Engineer: The target is a bacterial type II secretion system protein E domain-containing protein.

Target sequence: MVHQREVGKDTESFGHALKYCLREDPDVIFVGEMRDIETMRFALTAAETGHLLLSTLHTNSAVSSIERIIDVFPSAQHRQIRTQLAATMEAIFSQALLPGTGGGLVLAVEVLTATPAVRAMIRDGREHEIYGSIQTGQKYGMQTFNMSLARLVKSGEVRRSVALSYTRNSEELKRMLEEKEVKNSPQR

Starting minibinder: MSERQRALRRALPVVERVLRALGIEVGRDVEIEVDEGPEARVVVWFARSLKYRELLHGMVATLLRRYLDGKEFEVTAYPEAFEAAIEARYV

This is the structural model for those sequences.
């Protein structure tokens, strides 16, 4: 339903609508794309007061998103920021838009959700270990970018060649495309 | 009303408000099955044709885990089912 230009506009409308829709529920704060130190410090401060912070970033890696958040701040503050982020982050959605077979744009997304292990990795500066948690954390709603791409190819929404051109690890994606899917579902 | 029923009644309106704010119609694009009985259970199903299904699935999973995890619920996400789903089940 939503095209790339509409997703860009929808992302801004998305954040705007959620901010005002959830004003009467102080548990949830949604911030659109975080780009500067003041926005990120505000978001972290708000999350420390018990709000659920949701944010979207235009990257194709949750680890890169975490690094970008930390790197916005002066290096002298990185220990403090790691502690704050580890305590407050609930999810990171790292998304990209790809040409779809239907002529529009299709969204692929890497989803990281905070488990105790992930929080420890952020706190301790071990972000490079987080990818493994994403790979095995589907029950926590996690998925790698390649898992998203593979699903889009198998559903016919994105051409294989296009997905391979957007991945950082084409060999992993090729293997996923050759795998048979055996997945559980809740009973109806 | 039990604590688990109260937790569901806190969580579900938030999920519905988020979906509505994003233009998602519950009952068409997303189906929510609720059993508030002694084996309290919620299943959220995402239509295969839903645009941005994976993003919305991740967001709803995060909301349900925040409100229900630690309330004796087990929240399990099924992002790769034929219809992507999230199940919150009393344990």
């Amino acid at each position: 339903m939503v095209h790339q230009r509409e997703v860009g506009k929808d992302t801004e409308s998305f954040g705007h609508a959620l901010k005002y829709c959830l004003r009467e529920d102080p548990d949830v704060i949604f911030v659109g794309e975080m780009r500067d130190i003041e926005t990120m410090r505000f978001a972290l401060t708000a999350a420390e007061t018990g709000h659920l912070l949701l944010s979207t970033l235009h990257t194709n890696s949750a680890v890169s998103s975490i690094e970008r958040i930390i790197d916005v701040f002066p290096s002298a503050q990185h220990r403090q920021i790691r502690t704050q982020l580890a305590a407050t982050m609930e999810a990171i959605f790292s998304q990209a838009l790809l040409p779809g077979t239907g002529g529009g744009l299709v969204l692929a997304v890497e989803v990281l959700t905070a488990t105790p292990a992930v929080r420890a990795m952020i706190r301790d500066g071990r972000e490079h270990e987080i990818y493994g948690s994403i790979q095995t954390g589907q029950k926590y709603g996690m998925q790698t970018f390649n898992m998203s791409l593979a699903r889009l190819v198998k559903s016919g929404e994105v051409r294989r060649s296009v997905a391979l051109s957007y991945t950082r690890n084409s060999e992993e994606l090729k293997r996923m495309l050759e795998e048979k899917e055996v997945k559980n579902s809740p009973q109806r | 009303m039990s604590e688990r029923q109260r937790a569901l009644r806190r969580a579900l309106p938030v999920v519905e408000r988020v979906l509505r704010a994003l233009g998602i119609e519950v009952g068409r694009d997303v189906e929510i099955e609720v059993d508030e009985g002694p084996e309290a259970r919620v299943v959220v199903w995402f239509a295969r044709s839903l645009k941005y299904r994976e993003l919305l699935h991740g967001m709803v999973a995060t909301l349900l885990r925040r409100y229900l995890d630690g309330k004796e619920f087990e929240v399990t996400a099924y992002p790769e089912a034929f219809e992507a789903a999230i199940e919150a089940r009393y344990v």

Analyst: All structures and binding effects here are computed predictions, not measurements.

Engineer: How does the binder fare with Ala77Trp, in its third strand?

Analyst: It scores far below the starting design, which remains the running best. Ala77 makes a backbone-to-backbone hydrogen bond with target Lys139, and with tryptophan the binder cannot be placed reliably. The large ring probably lacks room where the two backbones meet.

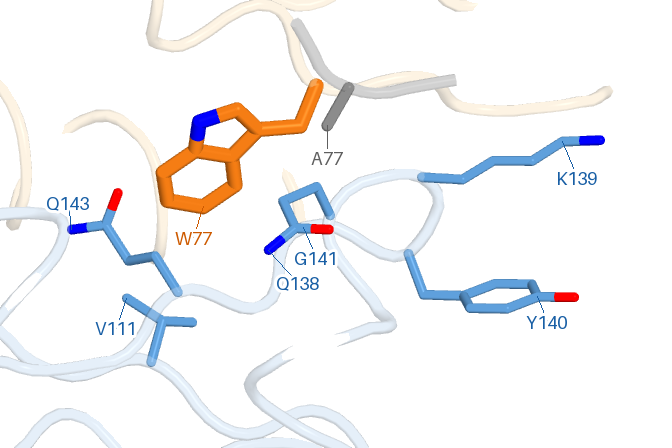
Ala77Trp near target Lys139 and Tyr140, with the old side chain gray, the new one orange and target residues blue. In every panel, a dashed line is a polar contact in that particular model; only those that persist from model to model count as bonds in the text.

Engineer: What about Ala21Pro, in the first helix?

Analyst: That candidate scores about level and is not kept. Alanine rests against target Cys21, and proline also reaches target Leu22. Binder Tyr52 gains contact with target Phe14, while binder Val18 and Leu22 lose hydrophobic contacts, so the changes may cancel.

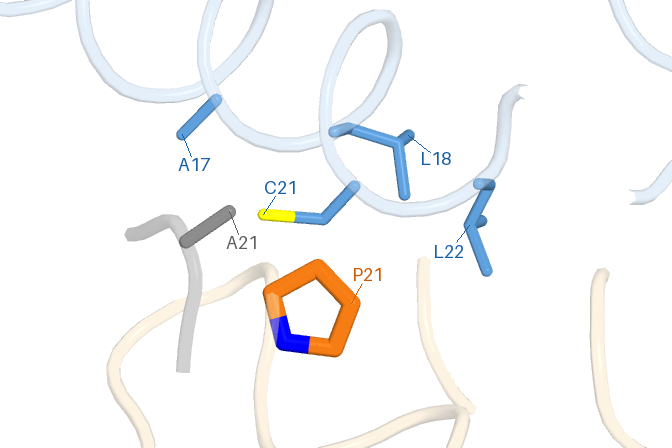
Ala21Pro beside target Cys21 and Leu22.

Engineer: And Arg41Gln in the second strand, together with Arg66Ile in the second helix?

Analyst: The pair scores far below the running best. Arg41 hydrogen-bonds to the backbone of target Gln187. Arg66 bonds to the backbone of target Gly50, lies against Leu52 and forms a salt bridge with Glu90. The mutant has no dependable bound arrangement. Losing those polar links may be why, but neither mutation can be blamed alone.

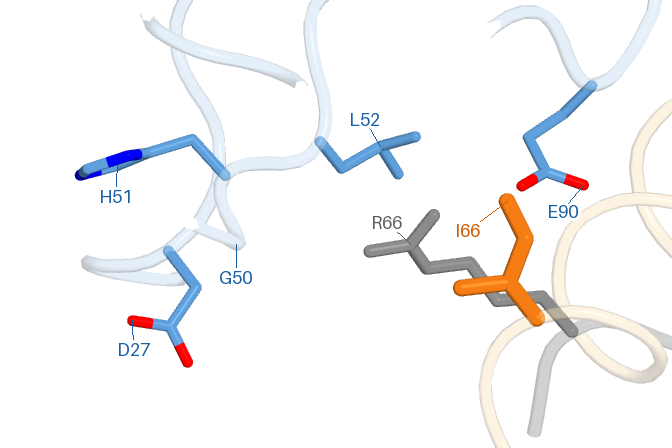
Arg66Ile among target Gly50, Leu52 and Glu90.

Engineer: What does Trp45Ala do in the second strand?

Analyst: It scores below the running best. Tryptophan covers Pro186 and Arg188 in the target's tail, whereas alanine only grazes Arg188. Binder Glu31 also loses its salt bridge to that arginine. A broad ring seems to support the tail in a way a methyl group cannot.

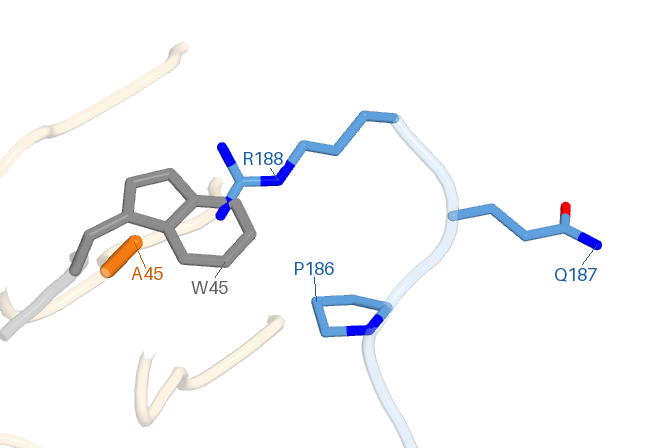
Trp45Ala next to target Pro186 and Arg188.

Engineer: How about Glu54Tyr, in the second helix?

Analyst: This candidate scores above the running best and replaces it. Glutamate hydrogen-bonds to target Gln143 and Ser148 and pairs with the charge of Arg151; tyrosine simply leans on Arg151. Elsewhere, binder Arg53 gains a salt bridge to target Glu157 and binder Arg65 a hydrogen bond to target Thr113, while binder Tyr67 and Glu80 lose polar contacts. This mixed exchange does not clearly explain the gain.

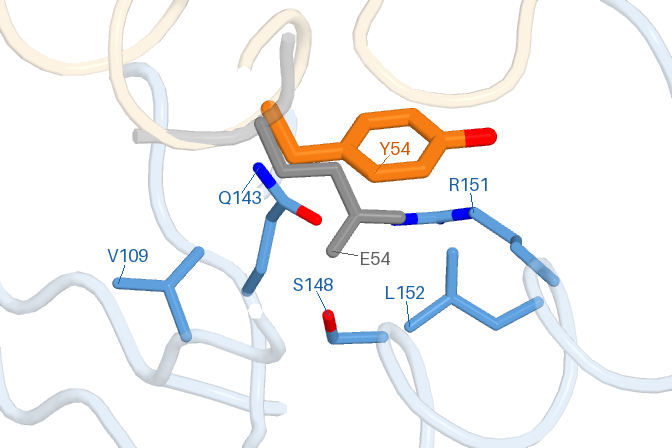
Glu54Tyr with target Gln143, Ser148 and Arg151.

Engineer: From there, what happens with Tyr54Gln plus the loop mutation Glu80Gly?

Analyst: Together they score above the tyrosine design, and both carry forward. Gln54 restores hydrogen bonds to target Gln143 and Ser148 and adds one to the Ser148 backbone, plausibly because an amide can both donate and accept. Glu80 had contacted target Lys183 and Asn184, while glycine just brushes Arg151 and Glu181. Binder Pro79 and Ala81 now meet target Arg151, and binder Phe82 meets target Ser155. Glycine may let the loop settle, though the credit cannot be divided.

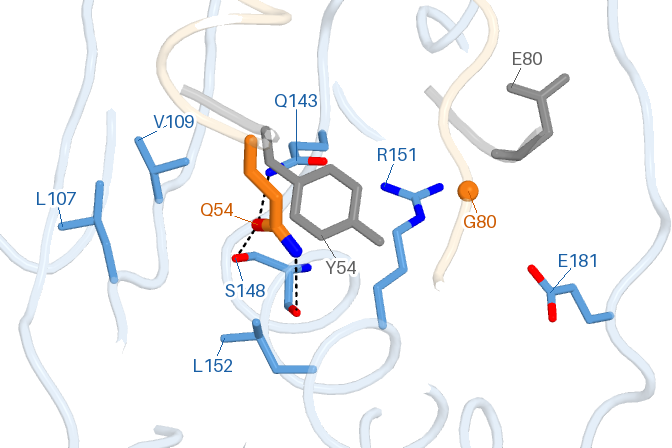
Tyr54Gln and Glu80Gly near target Gln143, Ser148, Arg151 and Glu181.

Engineer: What about Arg65Phe, in the second helix, with Ala77Tyr?

Analyst: That combination scores far below the running best. Arg65 hydrogen-bonds to target Thr113 and the Ala114 backbone and lies against Tyr140, while binder Ala77 holds target Lys139. No convincing complex emerges after the change. Phenylalanine cannot make those side-chain bonds, and tyrosine may crowd position 77, so either could be responsible.

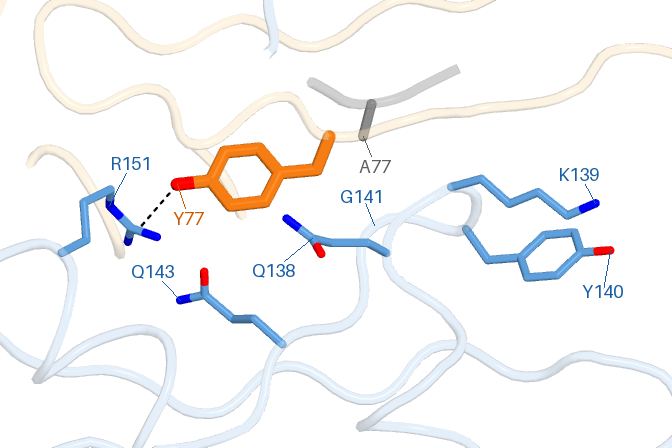
Ala77Tyr beside target Lys139, Tyr140 and Gly141.

Engineer: And Thr76Ser, in the third strand?

Analyst: It scores about the same, so threonine stays. Thr76 sits against target Lys139, which serine, a methyl group smaller, hardly reaches. That contact appears to matter little.

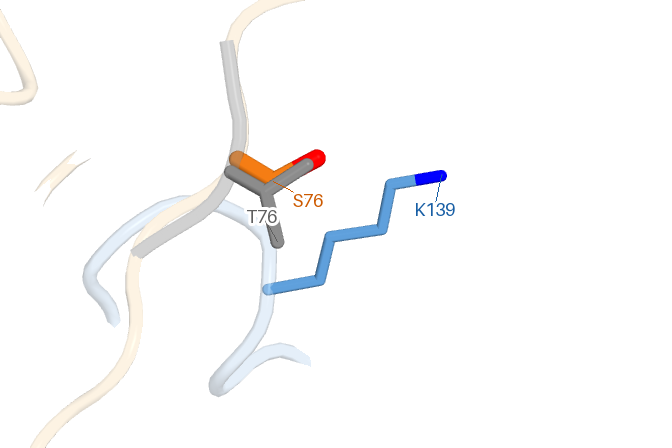
Thr76Ser next to target Lys139.

Engineer: How does Ala77Glu do?

Analyst: It scores far below the running best. The backbone bond and packing with target Lys139 disappear, leaving glutamate only skimming Tyr140 and Gly141. Binder Arg65 also loses its hydrogen bonds. Taken with the aromatic replacements, this suggests that position 77 needs a small side chain.

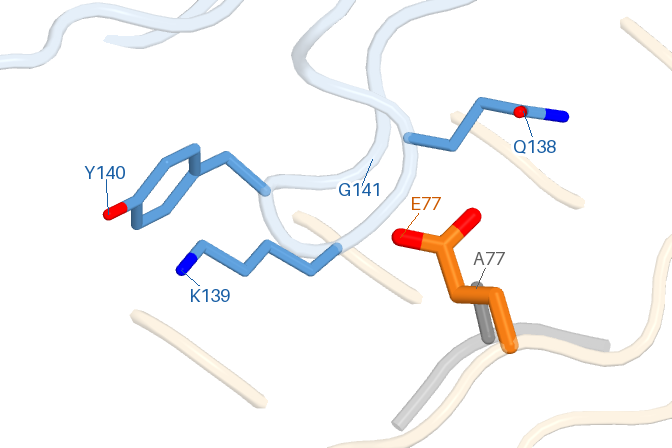
Ala77Glu near target Lys139, Tyr140 and Gly141.

Engineer: What comes of Leu56Ile with Met59Lys, both in the second helix?

Analyst: The candidate scores far below the running best. Leu56 touches target Phe14, and Met59 nestles among target Phe14, Leu18 and Phe93; the mutant's placement is uncertain. Burying lysine's charge in this hydrophobic patch is a likely cost, although isoleucine's branching could also disturb the helix.

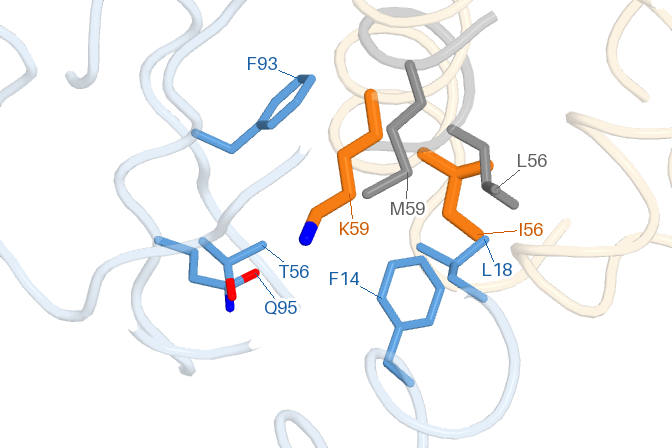
Leu56Ile and Met59Lys laid onto the earlier design's pose, near target Phe14, Leu18 and Phe93.

Engineer: Back in the first helix, what about Ala21Asp?

Analyst: It scores on a par with the running best and is not adopted. Alanine touches target Ala17 and Cys21, whereas aspartate sits near the like charges of target Glu24 and Asp25. New contacts between binder Arg66 and target His51 may offset the repulsion, or the position may simply be tolerant, as proline suggests.

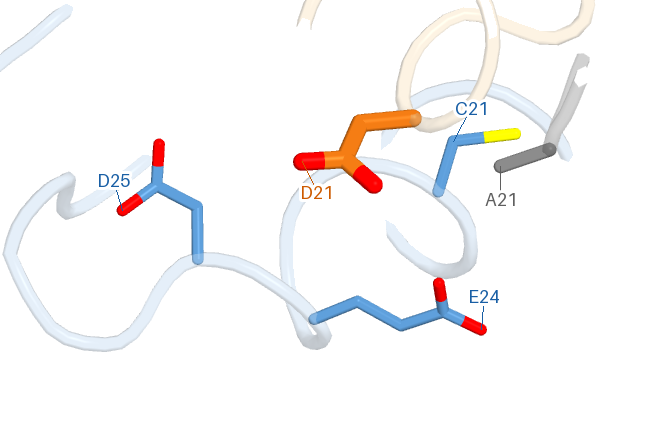
Ala21Asp near target Cys21, Glu24 and Asp25, with the old binder laid onto the new pose.

Engineer: And Glu83Tyr, in the loop after the third strand?

Analyst: This one scores below the running best. Glutamate forms a salt bridge with target Arg188, while tyrosine finds no lasting partner. The missing charge pair probably loosens the predicted hold on the tail.

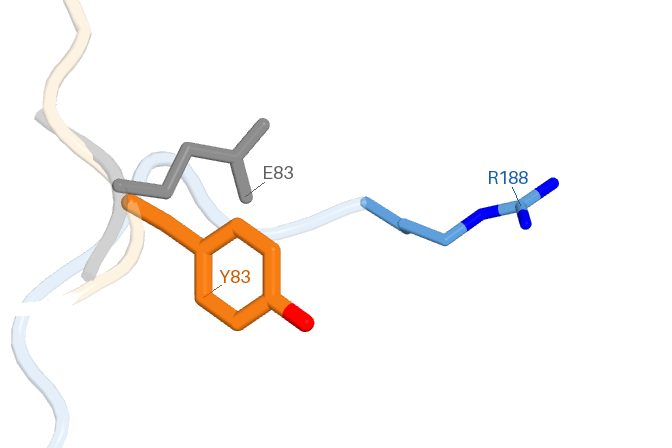
Glu83Tyr beside target Arg188.

Engineer: What does Tyr78Leu do in the third strand?

Analyst: It scores far below the running best. Tyrosine spans target Asn184, Ser185 and Pro186, but leucine reaches only Pro186. Binder Arg65, Ala77 and Glu87 lose contacts too, so the flat ring may help seat the surrounding interface.

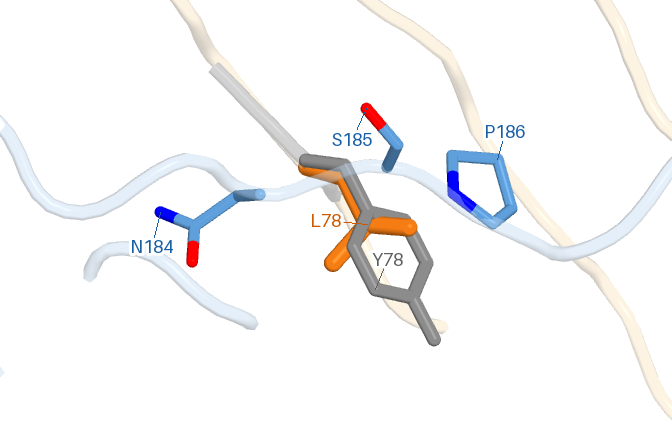
Tyr78Leu along target Asn184, Ser185 and Pro186.

Engineer: How about Tyr67Lys, in the second helix?

Analyst: The candidate scores roughly level, and tyrosine is retained. A hydrogen bond to target Asp25 gives way to salt bridges with Asp25 and Asp27. Water competes for charged groups, which may be why these bring no net gain.

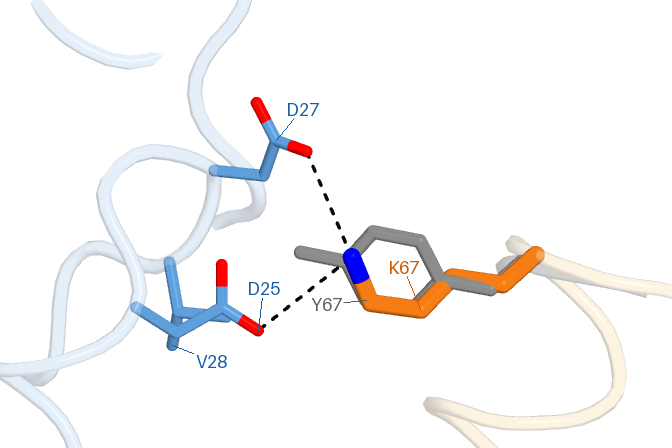
Tyr67Lys with target Asp25 and Asp27.

Engineer: And Pro79Leu, in the third strand?

Analyst: It scores above the running best and is kept. Proline rests on target Gln138 and Arg151. Leucine stays against Arg151, and its backbone hydrogen-bonds to target Arg151 and Asn184. Replacing proline frees a backbone NH and relaxes the chain's geometry, which may permit those bonds. Binder Arg66 also gains contacts with target Asp27 and His51, while some first-helix packing is lost.

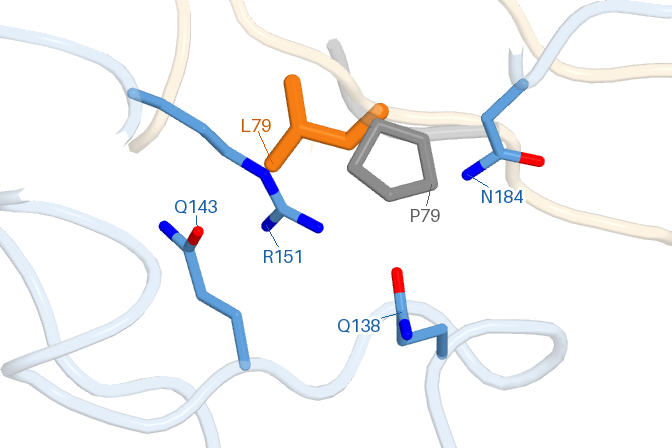
Pro79Leu near target Gln138, Arg151 and Asn184.

Engineer: Which design is best overall?

Analyst: The one carrying Glu54Gln, Pro79Leu and Glu80Gly. It scores far above the start, and its interface is predicted with confidence.

Final sequence: MSERQRALRRALPVVERVLRALGIEVGRDVEIEVDEGPEARVVVWFARSLKYRQLLHGMVATLLRRYLDGKEFEVTAYLGAFEAAIEARYV

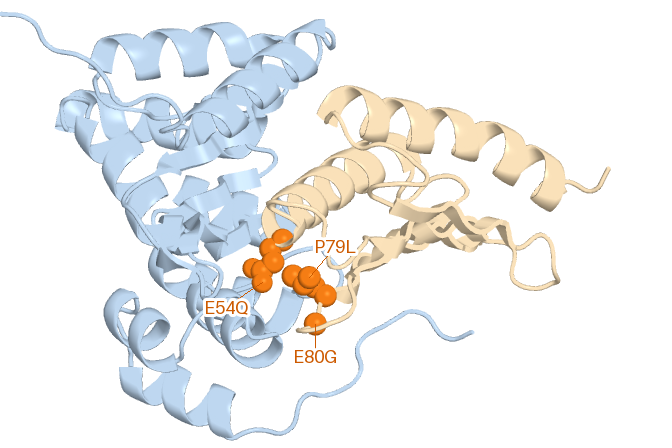
The final complex, with the target pale blue, the binder pale orange and the side chains changed by Glu54Gln, Pro79Leu and Glu80Gly as orange spheres.

Engineer: So what does this target want from a binder?

Analyst: The predictions favor a small residue at binder position 77, where the backbone pairs with target Lys139. Along the target's tail, they favor aromatic rings at binder positions 45 and 78, and glutamate over tyrosine at 83, although that glutamate's final partner is target Ser185 rather than Arg188. Near target Ser148 and Arg151, they prefer leucine to proline at binder position 79, along with the combination of Gln54 and Gly80.

In the binder's second helix, they favor keeping hydrophobic Leu56 and Met59 for the patch around target Phe14 and Phe93, and binder Arg65 and Arg66 for hydrogen bonding, though that evidence comes from paired mutations. Binder positions 21, 67 and 76 tolerate the replacements tried. First-helix packing looks secondary, since it fades in better, level and worse candidates alike.

The changes to avoid are enlarging position 77, trimming the rings at 45 or 78, and probably putting a charge into the hydrophobic patch.